The target is a GTP-binding protein from Flavobacteriia, and the sequence shown may be only one domain of it. Proteins of this family typically act as switches, changing state as they bind and hydrolyse GTP.

Target sequence: MIAKKVLLVGNFGVGKTSLIRRFVLNEFSEDYISTIGVRVSTKIVELNSEKIKLLIWDVAGTKDDEKVPKAYFLGASAAMYVFDLSREETYLNIKSQINTVKELSGLEYITVVGNKKDLLTSTELEKINKIISIPIDLVTSAKDDENVEDAFIALAKQCLK

The site is a patch made mostly of strands. Val38, Val40, Leu55 and Trp57 give it a greasy surface, while Arg39, Lys4, Lys5 and Lys53 add positive charge. A short helical stretch, Lys70 to Tyr72, lies along one side, with loops nearby.

The binder is a 74-residue minibinder. Its first and second helices and the start of its third face this patch.

Starting design: QDEEEIEEVITEFYLFMSKLAEQGKLNNEEFQVIMELMAQLSDREEAEVFRQIKRRGLRKYDDIKDAIEDYMKR

Predicted structure:
């Protein structure tokens, strides 16, 4: 069976752990706990009749003066950058943050996910799309289980390129 | 046997593997082989194998690979 390391990165409190719990366990949990370091979860996905075991690295949100160890990025086949649609500070500098992830991981493409869609109206979402400096690949709600599987399937497809 | 505890042990294993790779003691191909071997095990079995690797103090790719393969033959 193919096994692929994938990264979830983003600021503290954007809901990375909640997305992983929804995807792995099909349940919602509130993501309010500060995580320092990393947690690895696993999930088997099926693409085109092939099974891929995803090693999902939930990389703790970084503070400005703290660096994520470079070792966490080694061997990653894909990465998802998660931001919080309801918190502008999580996407103000998103282009710079994504470039940093590319440099550390060596990946040319990072999947961009806006989480917590359940907290926004369609009008508010349209406003964000006009303001944000990069395209959003998917918007998700871990709470409502909206597009969560699609986001991780997009990661798995990236691993096969 | 708590699912959270199992995840913590699995996390510790992959951090251990990443540290070996950072130190040049494990290349990317060897890391991929270990991930694919462990992918044939359940999460509980992965955690158990790593506990054995840790107890035995194994640090070399060949020894780690052999320990996983030996566990799989049981």
């Amino acid at each position: 069976m193919i096994a692929k390391k994938v990264l979830l990165v983003g600021n503290f409190g954007v809901g990375k752990t909640s997305l992983i719990r929804r995807f792995v366990l099909n349940e919602f949990s509130e993501d309010y706990i500060s995580t320092i370091g990393v947690r690895v979860s696993t999930k088997i996905v099926e693409l085109n009749s092939e099974k891929i075991k995803l090693l999902i690295w939930d990389v703790a949100g970084t503070k400005d003066d703290e660096k994520v160890p470079k070792a966490y990025f080694l061997g990653a086949s894909a990465a998802m950058y998660v931001f919080d649609l309801s918190r502008e500070e999580t996407y103000l500098n998103i282009k710079s943050q994504i470039n940093t992830v590319k440099e550390l991981s060596g990946l040319e493409y990072i999947t961009v996910v806006g989480n917590k869609k359940d907290l926004l109206t369609s009008t508010e979402l349209e406003k964000i799309n006009k303001i944000i400096s990069i395209p959003i690949d998917l918007v998700t709600s871990a709470k409502d289980d909206e597009n969560v599987e699609d986001a991780f399937i997009a990661l798995a497809k990236q691993c096969l390129k | 046997q708590d699912e959270e505890e199992i995840e913590e042990v699995i996390t510790e294993f992959y951090l251990f593997m990443s540290k070996l790779a950072e130190q040049g003691k494990l290349n990317n191909e060897e890391f991929q082989v270990i991930m694919e071997l462990m992918a044939q095990l359940s999460d509980r079995e992965e955690a158990e194998v790593f506990r054995q690797i840790k107890r035995r103090g194994l640090r070399k790719y060949d020894d780690i690979k052999d320990a996983i393969e030996d566990y799989m033959k049981r």

Every structure and verdict here is computed: a structure prediction model scores each interface, and no assay has tested any of them. Each step mutates the running best, which changes only when a variant is predicted to beat it.

## Step 1: Ile10 and Gln32

What happens if Ile10 to Phe and Gln32 to Leu are made together? Ile10, on the binder's first helix, only just reaches target Val40. Gln32, on the second helix, hydrogen-bonds through its side chain to the backbone of target Ala3.

Result: The pair is predicted to bind far worse, and the running best stays as it is. The model gives no trustworthy placement for the variant, so there are no new contacts to read. Leu32 cannot make the hydrogen bond of Gln32, which may contribute, but the two mutations are not separated.

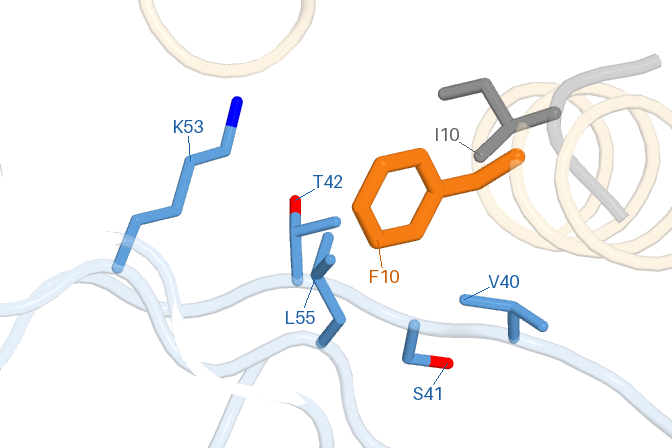
Ile10 to Phe, laid onto the earlier design's pose, near target Val40, Ser41, Thr42, Lys53 and Leu55; the old side chain is gray, the new one orange and the target's residues blue. Here and below, any dashes link polar atoms that lie close in one sampled model; a bond that most other predictions lack is treated as absent in the text.

## Step 2: Leu15

Can a polar residue replace Leu15 on the first helix? The mutation is Leu15 to Asn, and the leucine packs against target Val38 and Tyr72.

Result: Predicted affinity decreases sharply, so Leu15 remains. The complex is no longer modelled with confidence. A likely reason is polarity: asparagine is a poor match for a greasy contact, and here no second mutation shares the blame.

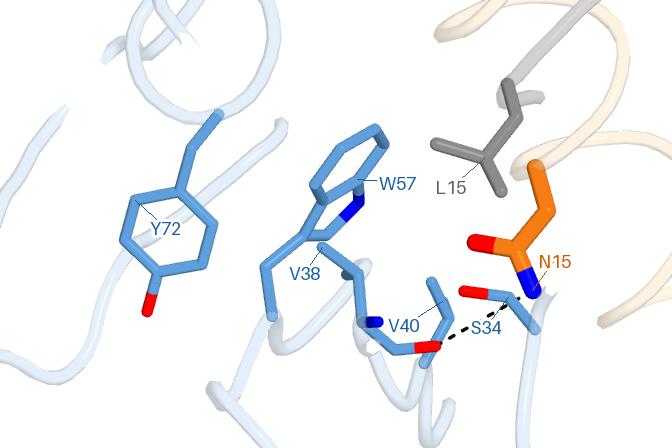
Leu15 to Asn, with target Ser34, Val38, Val40, Trp57 and Tyr72.

## Step 3: Ile10 and Glu46

How does the design respond to Ile10 to Tyr combined with Glu46 to Gln? Ile10 has its slight contact with target Val40. Glu46, on the third helix, forms a salt bridge with target Lys53.

Result: Predicted binding is far weaker, and neither mutation is kept. Again the model does not settle on a reliable arrangement. Glutamine has no charge to pair with Lys53, a plausible part of the loss, though Tyr10 could equally be responsible.

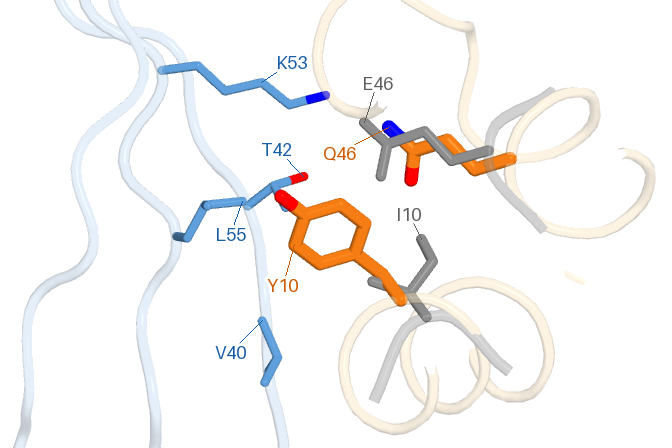
Ile10 to Tyr and Glu46 to Gln, laid onto the earlier design's pose, with target Val40, Thr42, Lys53 and Leu55.

## Step 4: Gln32 and Ala39

What if two second-helix residues grow at once, Gln32 to Trp and Ala39 to Val? Gln32 hydrogen-bonds to the backbone of target Ala3, and Ala39 packs against target Lys53.

Result: The modelled interaction gets much weaker, and the running best is unchanged. With no dependable pose, the contacts cannot say which mutation matters. Added bulk at one or both positions may be hard to fit.

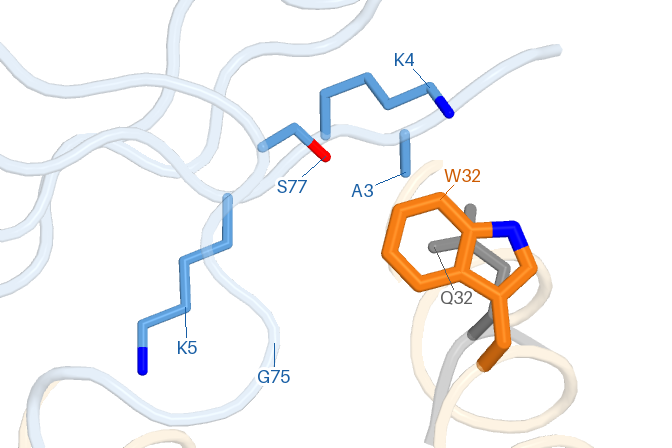
Gln32 to Trp, laid onto the earlier design's pose, with target Ala3, Lys4, Lys5, Gly75 and Ser77.

## Step 5: Tyr14 and Glu46

Do Tyr14 to Thr and Glu46 to His suit the site? Tyr14, on the first helix, packs against target Val40, Leu55 and Trp57. Glu46 holds its salt bridge with target Lys53.

Result: This variant is predicted to bind far worse and is dropped. Its placement is too uncertain to interpret. Threonine is small and lacks an aromatic ring, so it probably covers the greasy patch poorly; losing the negative charge at 46 may also hurt.

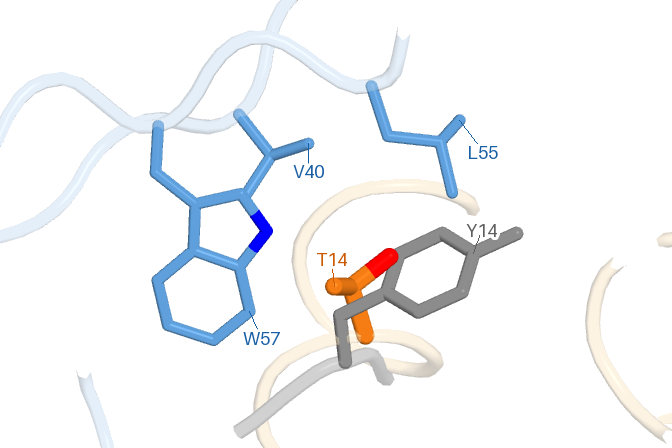
Tyr14 to Thr, with target Val40, Leu55 and Trp57.

## Step 6: Thr11 and Ser18

What do Thr11 to Asn and Ser18 to Ala do, both on the first helix? Thr11 packs against target Val38 and Arg39 and hydrogen-bonds to the backbone of Val40. Ser18 packs against target Ala71.

Result: Predicted affinity is about level, so the running best stays. Asn11 keeps the Val40 hydrogen bond and the Arg39 contact but loses Val38. Ala18 turns to target Trp57 and Tyr72. Elsewhere, binder Phe31 gains target Lys5, while Glu7 loses its hydrogen bond to Ser41, Leu15 loses Tyr72 and Ala39 loses Lys53. Gains and losses may roughly cancel.

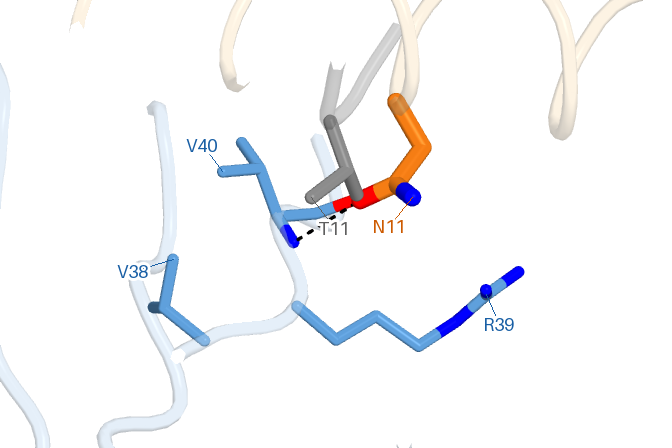
Thr11 to Asn, with target Val38, Arg39 and Val40.

## Step 7: Glu7 and Ala39

Can the design take Glu7 to His with Ala39 to Val? Glu7, on the first helix, forms salt bridges with target Arg21 and Arg39 and hydrogen-bonds to Ser41. Ala39 packs against target Lys53.

Result: Predicted binding is far weaker, and both original residues stay. The model is unsure where this variant sits. Histidine lacks the negative charge that pairs with the arginines, which may matter, but Ala39 to Val is an equal suspect.

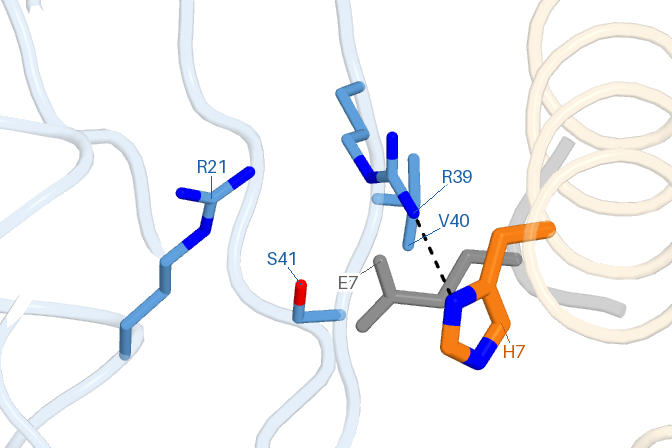
Glu7 to His, with target Arg21, Arg39, Val40 and Ser41.

## Step 8: Glu7 and Ser18

What if the charge at position 7 is reversed, Glu7 to Arg, alongside Ser18 to Gly? Glu7 has its salt bridges to target Arg21 and Arg39 and its Ser41 hydrogen bond; Ser18 packs against target Ala71.

Result: The variant is predicted to bind worse and is not kept. Arg7 now merely packs against Arg39, and Gly18 has only a marginal contact with Ala71. Placing positive charge beside positive charge is a likely problem, although the smaller glycine may add to it.

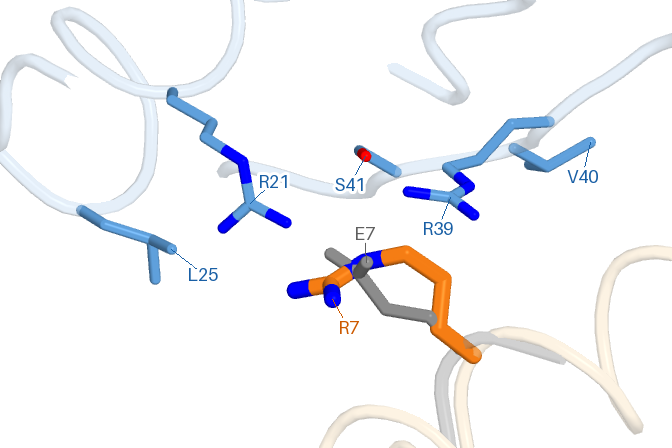
Glu7 to Arg, with target Arg21, Leu25, Arg39, Val40 and Ser41.

## Step 9: Ser18 and Met38

How do Ser18 to Ala and Met38 to Gly fare together? Ser18 packs against target Ala71. Met38, on the second helix, makes only a marginal contact with target Lys53.

Result: Predicted affinity increases, and the binder carrying Ala18 and Gly38 becomes the running best. Ala18 packs against target Trp57, Gly38 stays marginal to Lys53, and binder Phe31 gains a contact with Lys5. Nonpolar alanine plausibly suits Trp57 better than serine does, but the share of each mutation is unknown.

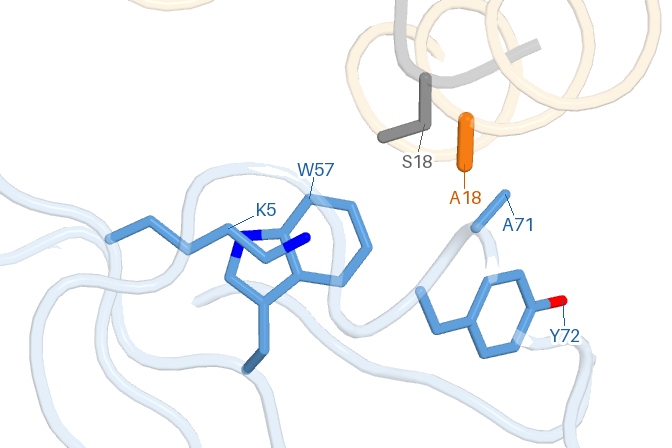
Ser18 to Ala, with target Lys5, Trp57, Ala71 and Tyr72.

## Step 10: Ala18 and Asp43

Would histidines work at two positions, Ala18 to His and Asp43 to His? Ala18 packs against target Trp57. Asp43, on the third helix, hydrogen-bonds to target Thr42 and forms a salt bridge with Lys53.

Result: The modelled interaction gets much weaker, and the running best holds. No credible pose emerges. The lost negative charge near Lys53 and the larger side chain at 18 are both reasonable explanations, and this step cannot choose between them.

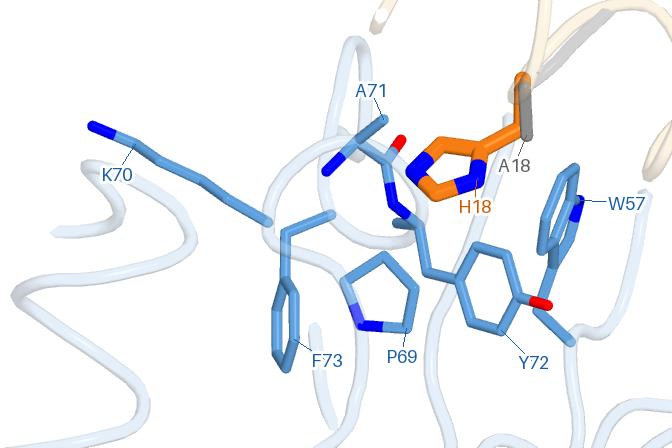
Ala18 to His, laid onto the earlier design's pose, with target Trp57, Pro69, Lys70, Ala71, Tyr72 and Phe73.

## Step 11: Glu3 and Met35

What follows from Glu3 to Trp plus Met35 to Gly? Glu3, near the start of the first helix, lies at the fringe of target Leu25. Met35, on the second helix, packs against target Lys5 and Leu55.

Result: Predicted affinity drops steeply, and neither mutation is carried forward. Trp3 does pack against target Arg21 and Leu25, and binder Glu36 gains Ile2. Gly35, however, is left with a faint contact with Ala3, while Phe31 loses Lys5 and Asp43 loses its salt bridge with Lys53. Glycine has no side chain to replace methionine's packing, which probably outweighs the gain at the edge.

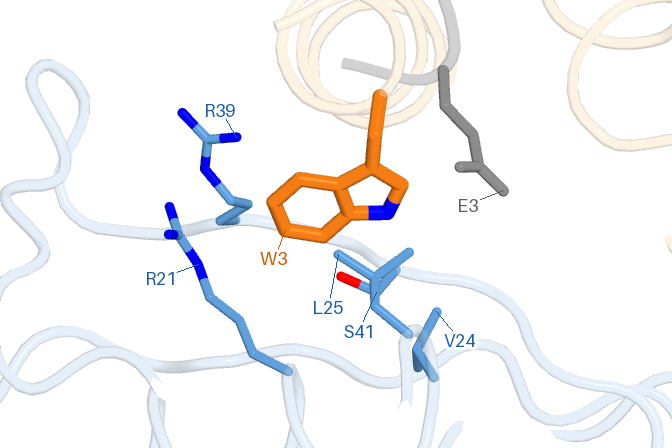
Glu3 to Trp, with target Arg21, Val24, Leu25, Arg39 and Ser41.

## Step 12: Ala39 and Leu41

Are Ala39 to Glu and Leu41 to Val tolerated? Ala39, on the second helix, packs against target Lys53. Leu41, in the loop that follows, makes a glancing contact with the same lysine.

Result: The pair is predicted to bind far worse, leaving the running best in place. The model offers no pose worth reading. A negative charge near Lys53 might be expected to help, so the contacts do not explain this loss.

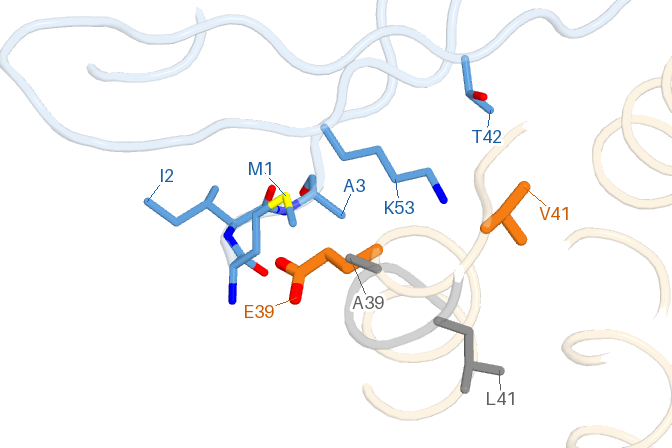
Ala39 to Glu and Leu41 to Val, laid onto the earlier design's pose, with target Met1, Ile2, Ala3, Thr42 and Lys53.

## Step 13: Ala21

What does a larger greasy residue do at position 21? The mutation is Ala21 to Leu, on the first helix, where the alanine only grazes target Leu74.

Result: Predicted binding is far stronger, and Leu21 joins the running best. It packs against Leu74. Binder Glu22 also gains Leu74 and Phe31 gains Gly75, while Tyr14 loses Val40. The likely reason is that leucine covers Leu74 with more nonpolar surface, and as the only mutation it takes the credit.

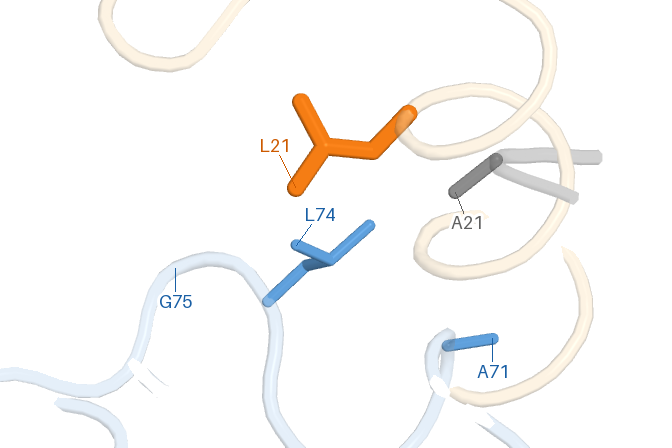
Ala21 to Leu, with target Ala71, Leu74 and Gly75.

## Step 14: Glu22

Does the neighbouring position also accept leucine? The mutation is Glu22 to Leu, on the first helix, where the glutamate packs against target Ala71 and Leu74.

Result: Predicted affinity falls heavily, and Glu22 stays. The modelled complex loses its reliability. Leucine could in principle pack against both neighbours, so the known contacts do not account for the result.

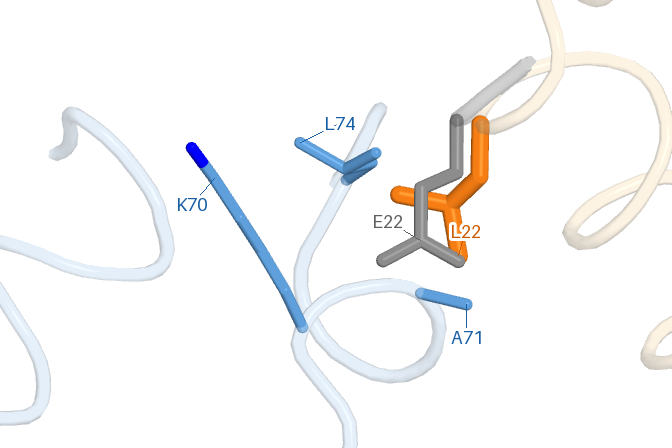
Glu22 to Leu, laid onto the earlier design's pose, with target Lys70, Ala71 and Leu74.

## Step 15: Tyr14 and Glu36

How do Tyr14 to His and Glu36 to Asn perform as a pair? Tyr14 packs against target Leu55 and Trp57. Glu36, on the second helix, lies at the margin of target Met1 and Ala3.

Result: There is no clear change in predicted affinity, so neither is adopted. His14 packs against Val40, Leu55 and Trp57. Asn36 packs against Ile2 and hydrogen-bonds to the backbone of Ala3, and Leu41 gains a hydrogen bond from its own backbone to Lys53. Against this, Phe31 and Met35 lose Lys5, and Ala39 loses Met1. Histidine is still aromatic, which may be why the patch tolerates it.

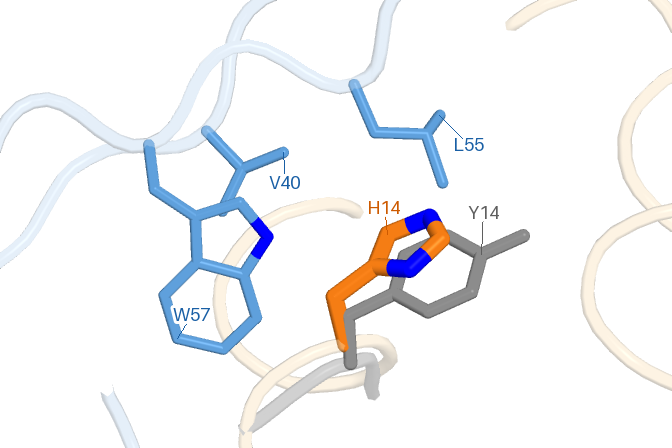
Tyr14 to His, with target Val40, Leu55 and Trp57.

## Step 16: Leu15 and Glu36

What if Leu15 to Val is paired with Glu36 to Asn? Leu15 packs against target Val38 and Tyr72, and Glu36 has its marginal contacts with Met1 and Ala3.

Result: This variant is predicted to bind better, so Val15 and Asn36 enter the running best. Val15 keeps Tyr72 but not Val38. Asn36 packs against Ile2 and hydrogen-bonds to the backbone of Ala3, and binder Gln32 gains a hydrogen bond to Lys4. Valine is still nonpolar, and the new polar contacts may more than repay its smaller size, though the mutations' effects are not separated.

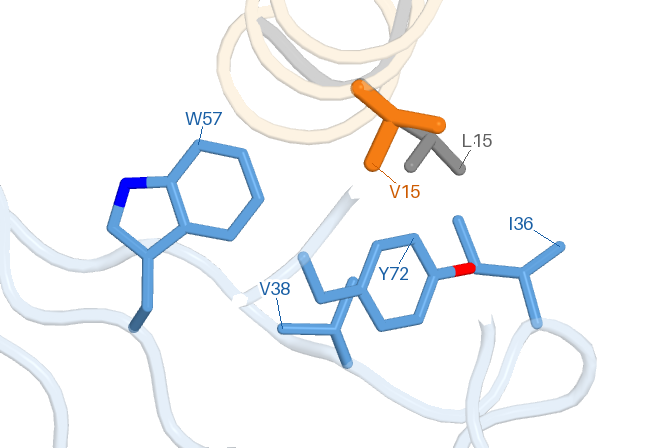
Leu15 to Val, with target Ile36, Val38, Trp57 and Tyr72.

## Step 17: Glu3 and Glu7

Can Glu3 to Tyr accompany Glu7 to Gln? Glu3 has no lasting contact with the target. Glu7 packs against and salt-bridges target Arg39, and hydrogen-bonds to Ser41.

Result: The predicted interaction is roughly as strong as before, and the running best is kept. Tyr3 packs against Leu25, while Gln7 has only light contacts with Arg39, Val40 and Ser41. Binder Glu4 picks up a salt bridge with Arg21, which may offset the charge lost at 7.

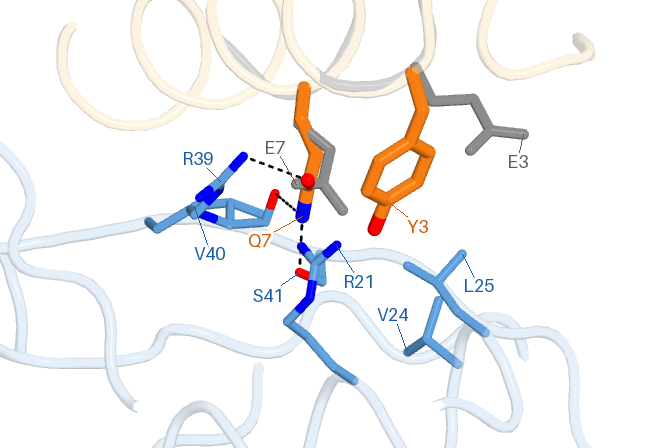
Glu7 to Gln and Glu3 to Tyr, with target Arg21, Val24, Leu25, Arg39, Val40 and Ser41.

## Step 18: Phe31 and Gln32

What happens when Phe31 to Tyr meets Gln32 to Trp on the second helix? Phe31 packs against target Lys5 and Gly75. Gln32 hydrogen-bonds to the backbone of Ala3 and to Lys4.

Result: Predicted affinity barely moves, and the earlier residues stay. Tyr31 has no steady contact, while Trp32 packs against Ala3, Lys5 and Gly75. Tyr14 gains Val40 and Thr42, and Val15 gains Trp57; Ala18 loses Trp57, Met35 loses Leu55 and Asn36 loses Ile2. The large Trp32 may simply take over the surface that Phe31 gives up.

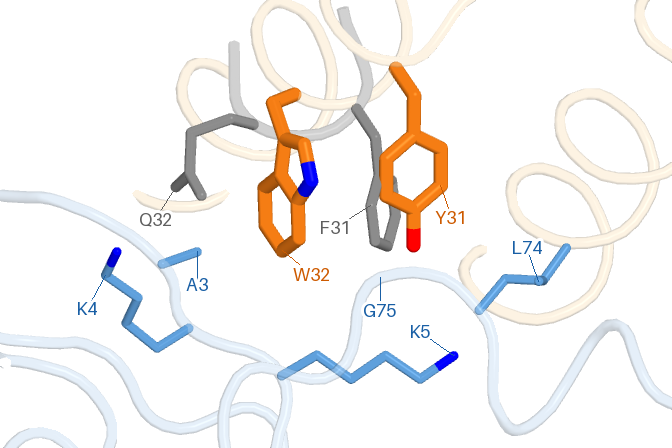
Gln32 to Trp and Phe31 to Tyr, with target Ala3, Lys4, Lys5, Leu74 and Gly75.

## Step 19: Lys19

Does an aromatic residue help at position 19? The mutation is Lys19 to Phe, on the first helix, where the lysine brushes target Ala71.

Result: Predicted binding is essentially unchanged, and Lys19 remains. Phe19 packs against Pro69, Ala71 and Tyr72, yet this wider contact brings no predicted gain. The contacts alone do not show why.

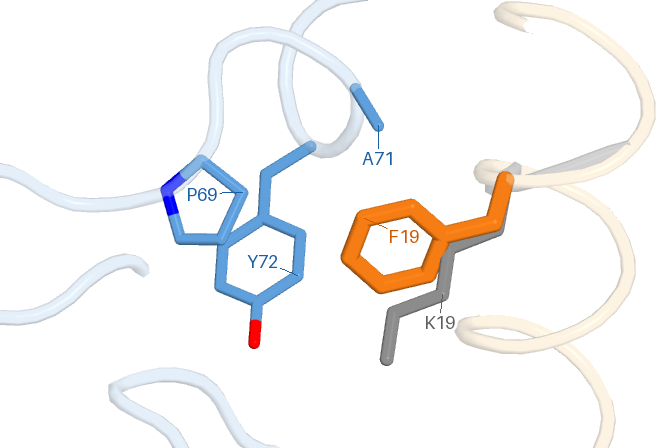
Lys19 to Phe, with target Pro69, Ala71 and Tyr72.

## The best design

The overall best is the running best from step 16. It differs from the start by Leu15 to Val, Ser18 to Ala, Ala21 to Leu, Glu36 to Asn and Met38 to Gly. It is predicted to bind far better than the starting design, with a confidently modelled interface.

Final design: QDEEEIEEVITEFYVFMAKLLEQGKLNNEEFQVIMNLGAQLSDREEAEVFRQIKRRGLRKYDDIKDAIEDYMKR

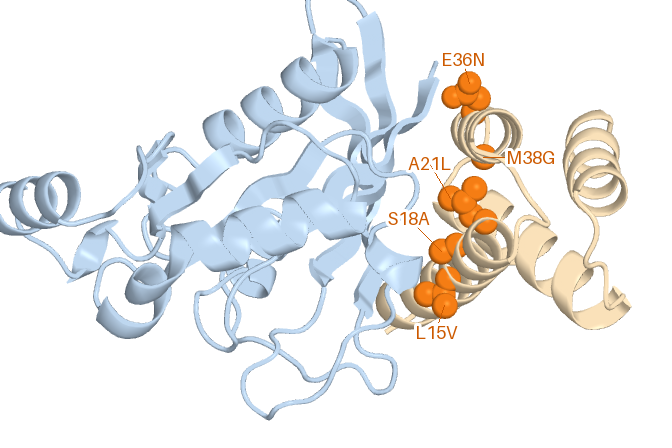
The whole final complex, with the target pale blue, the binder pale orange and the side chains that differ from the start shown as orange spheres.

## What this target wants from a binder

The predictions favor a nonpolar face on the first helix. Position 21 gives the clearest lesson: leucine against target Leu74 is far better than alanine. Position 15 should stay nonpolar, since asparagine alone is very costly while valine sits in an improved design. Alanine at 18 appears in an improved pair, whereas glycine and histidine appear only in weaker ones. Position 14 seems to want an aromatic side chain over Leu55 and Trp57.

Negative charge suits the basic parts of the site. Asp43 and Glu46 face Lys53, and every variant that removes either charge is predicted to be far worse, always with a second mutation present. Glu7 faces Arg39; arginine there looks unfavorable, but glutamine can be tolerated when other contacts change too. Glu22 is best left alone, even though its contacts do not explain why.

On the second helix, Met35 appears to supply useful packing on Lys5 and Leu55. Asn36 adds a hydrogen bond to the backbone of Ala3 in both variants that carry it, one improved and one level. Gln32 also bonds there, though tryptophan can stand in alongside Tyr31. Ala39 is best kept small, as valine and glutamate appear only in much weaker pairs.

What the predictions advise against is polarity in the greasy contacts, positive charge near the arginines, and the assumption that more contact always helps. Phe19 and Trp3 both gain packing without any predicted benefit.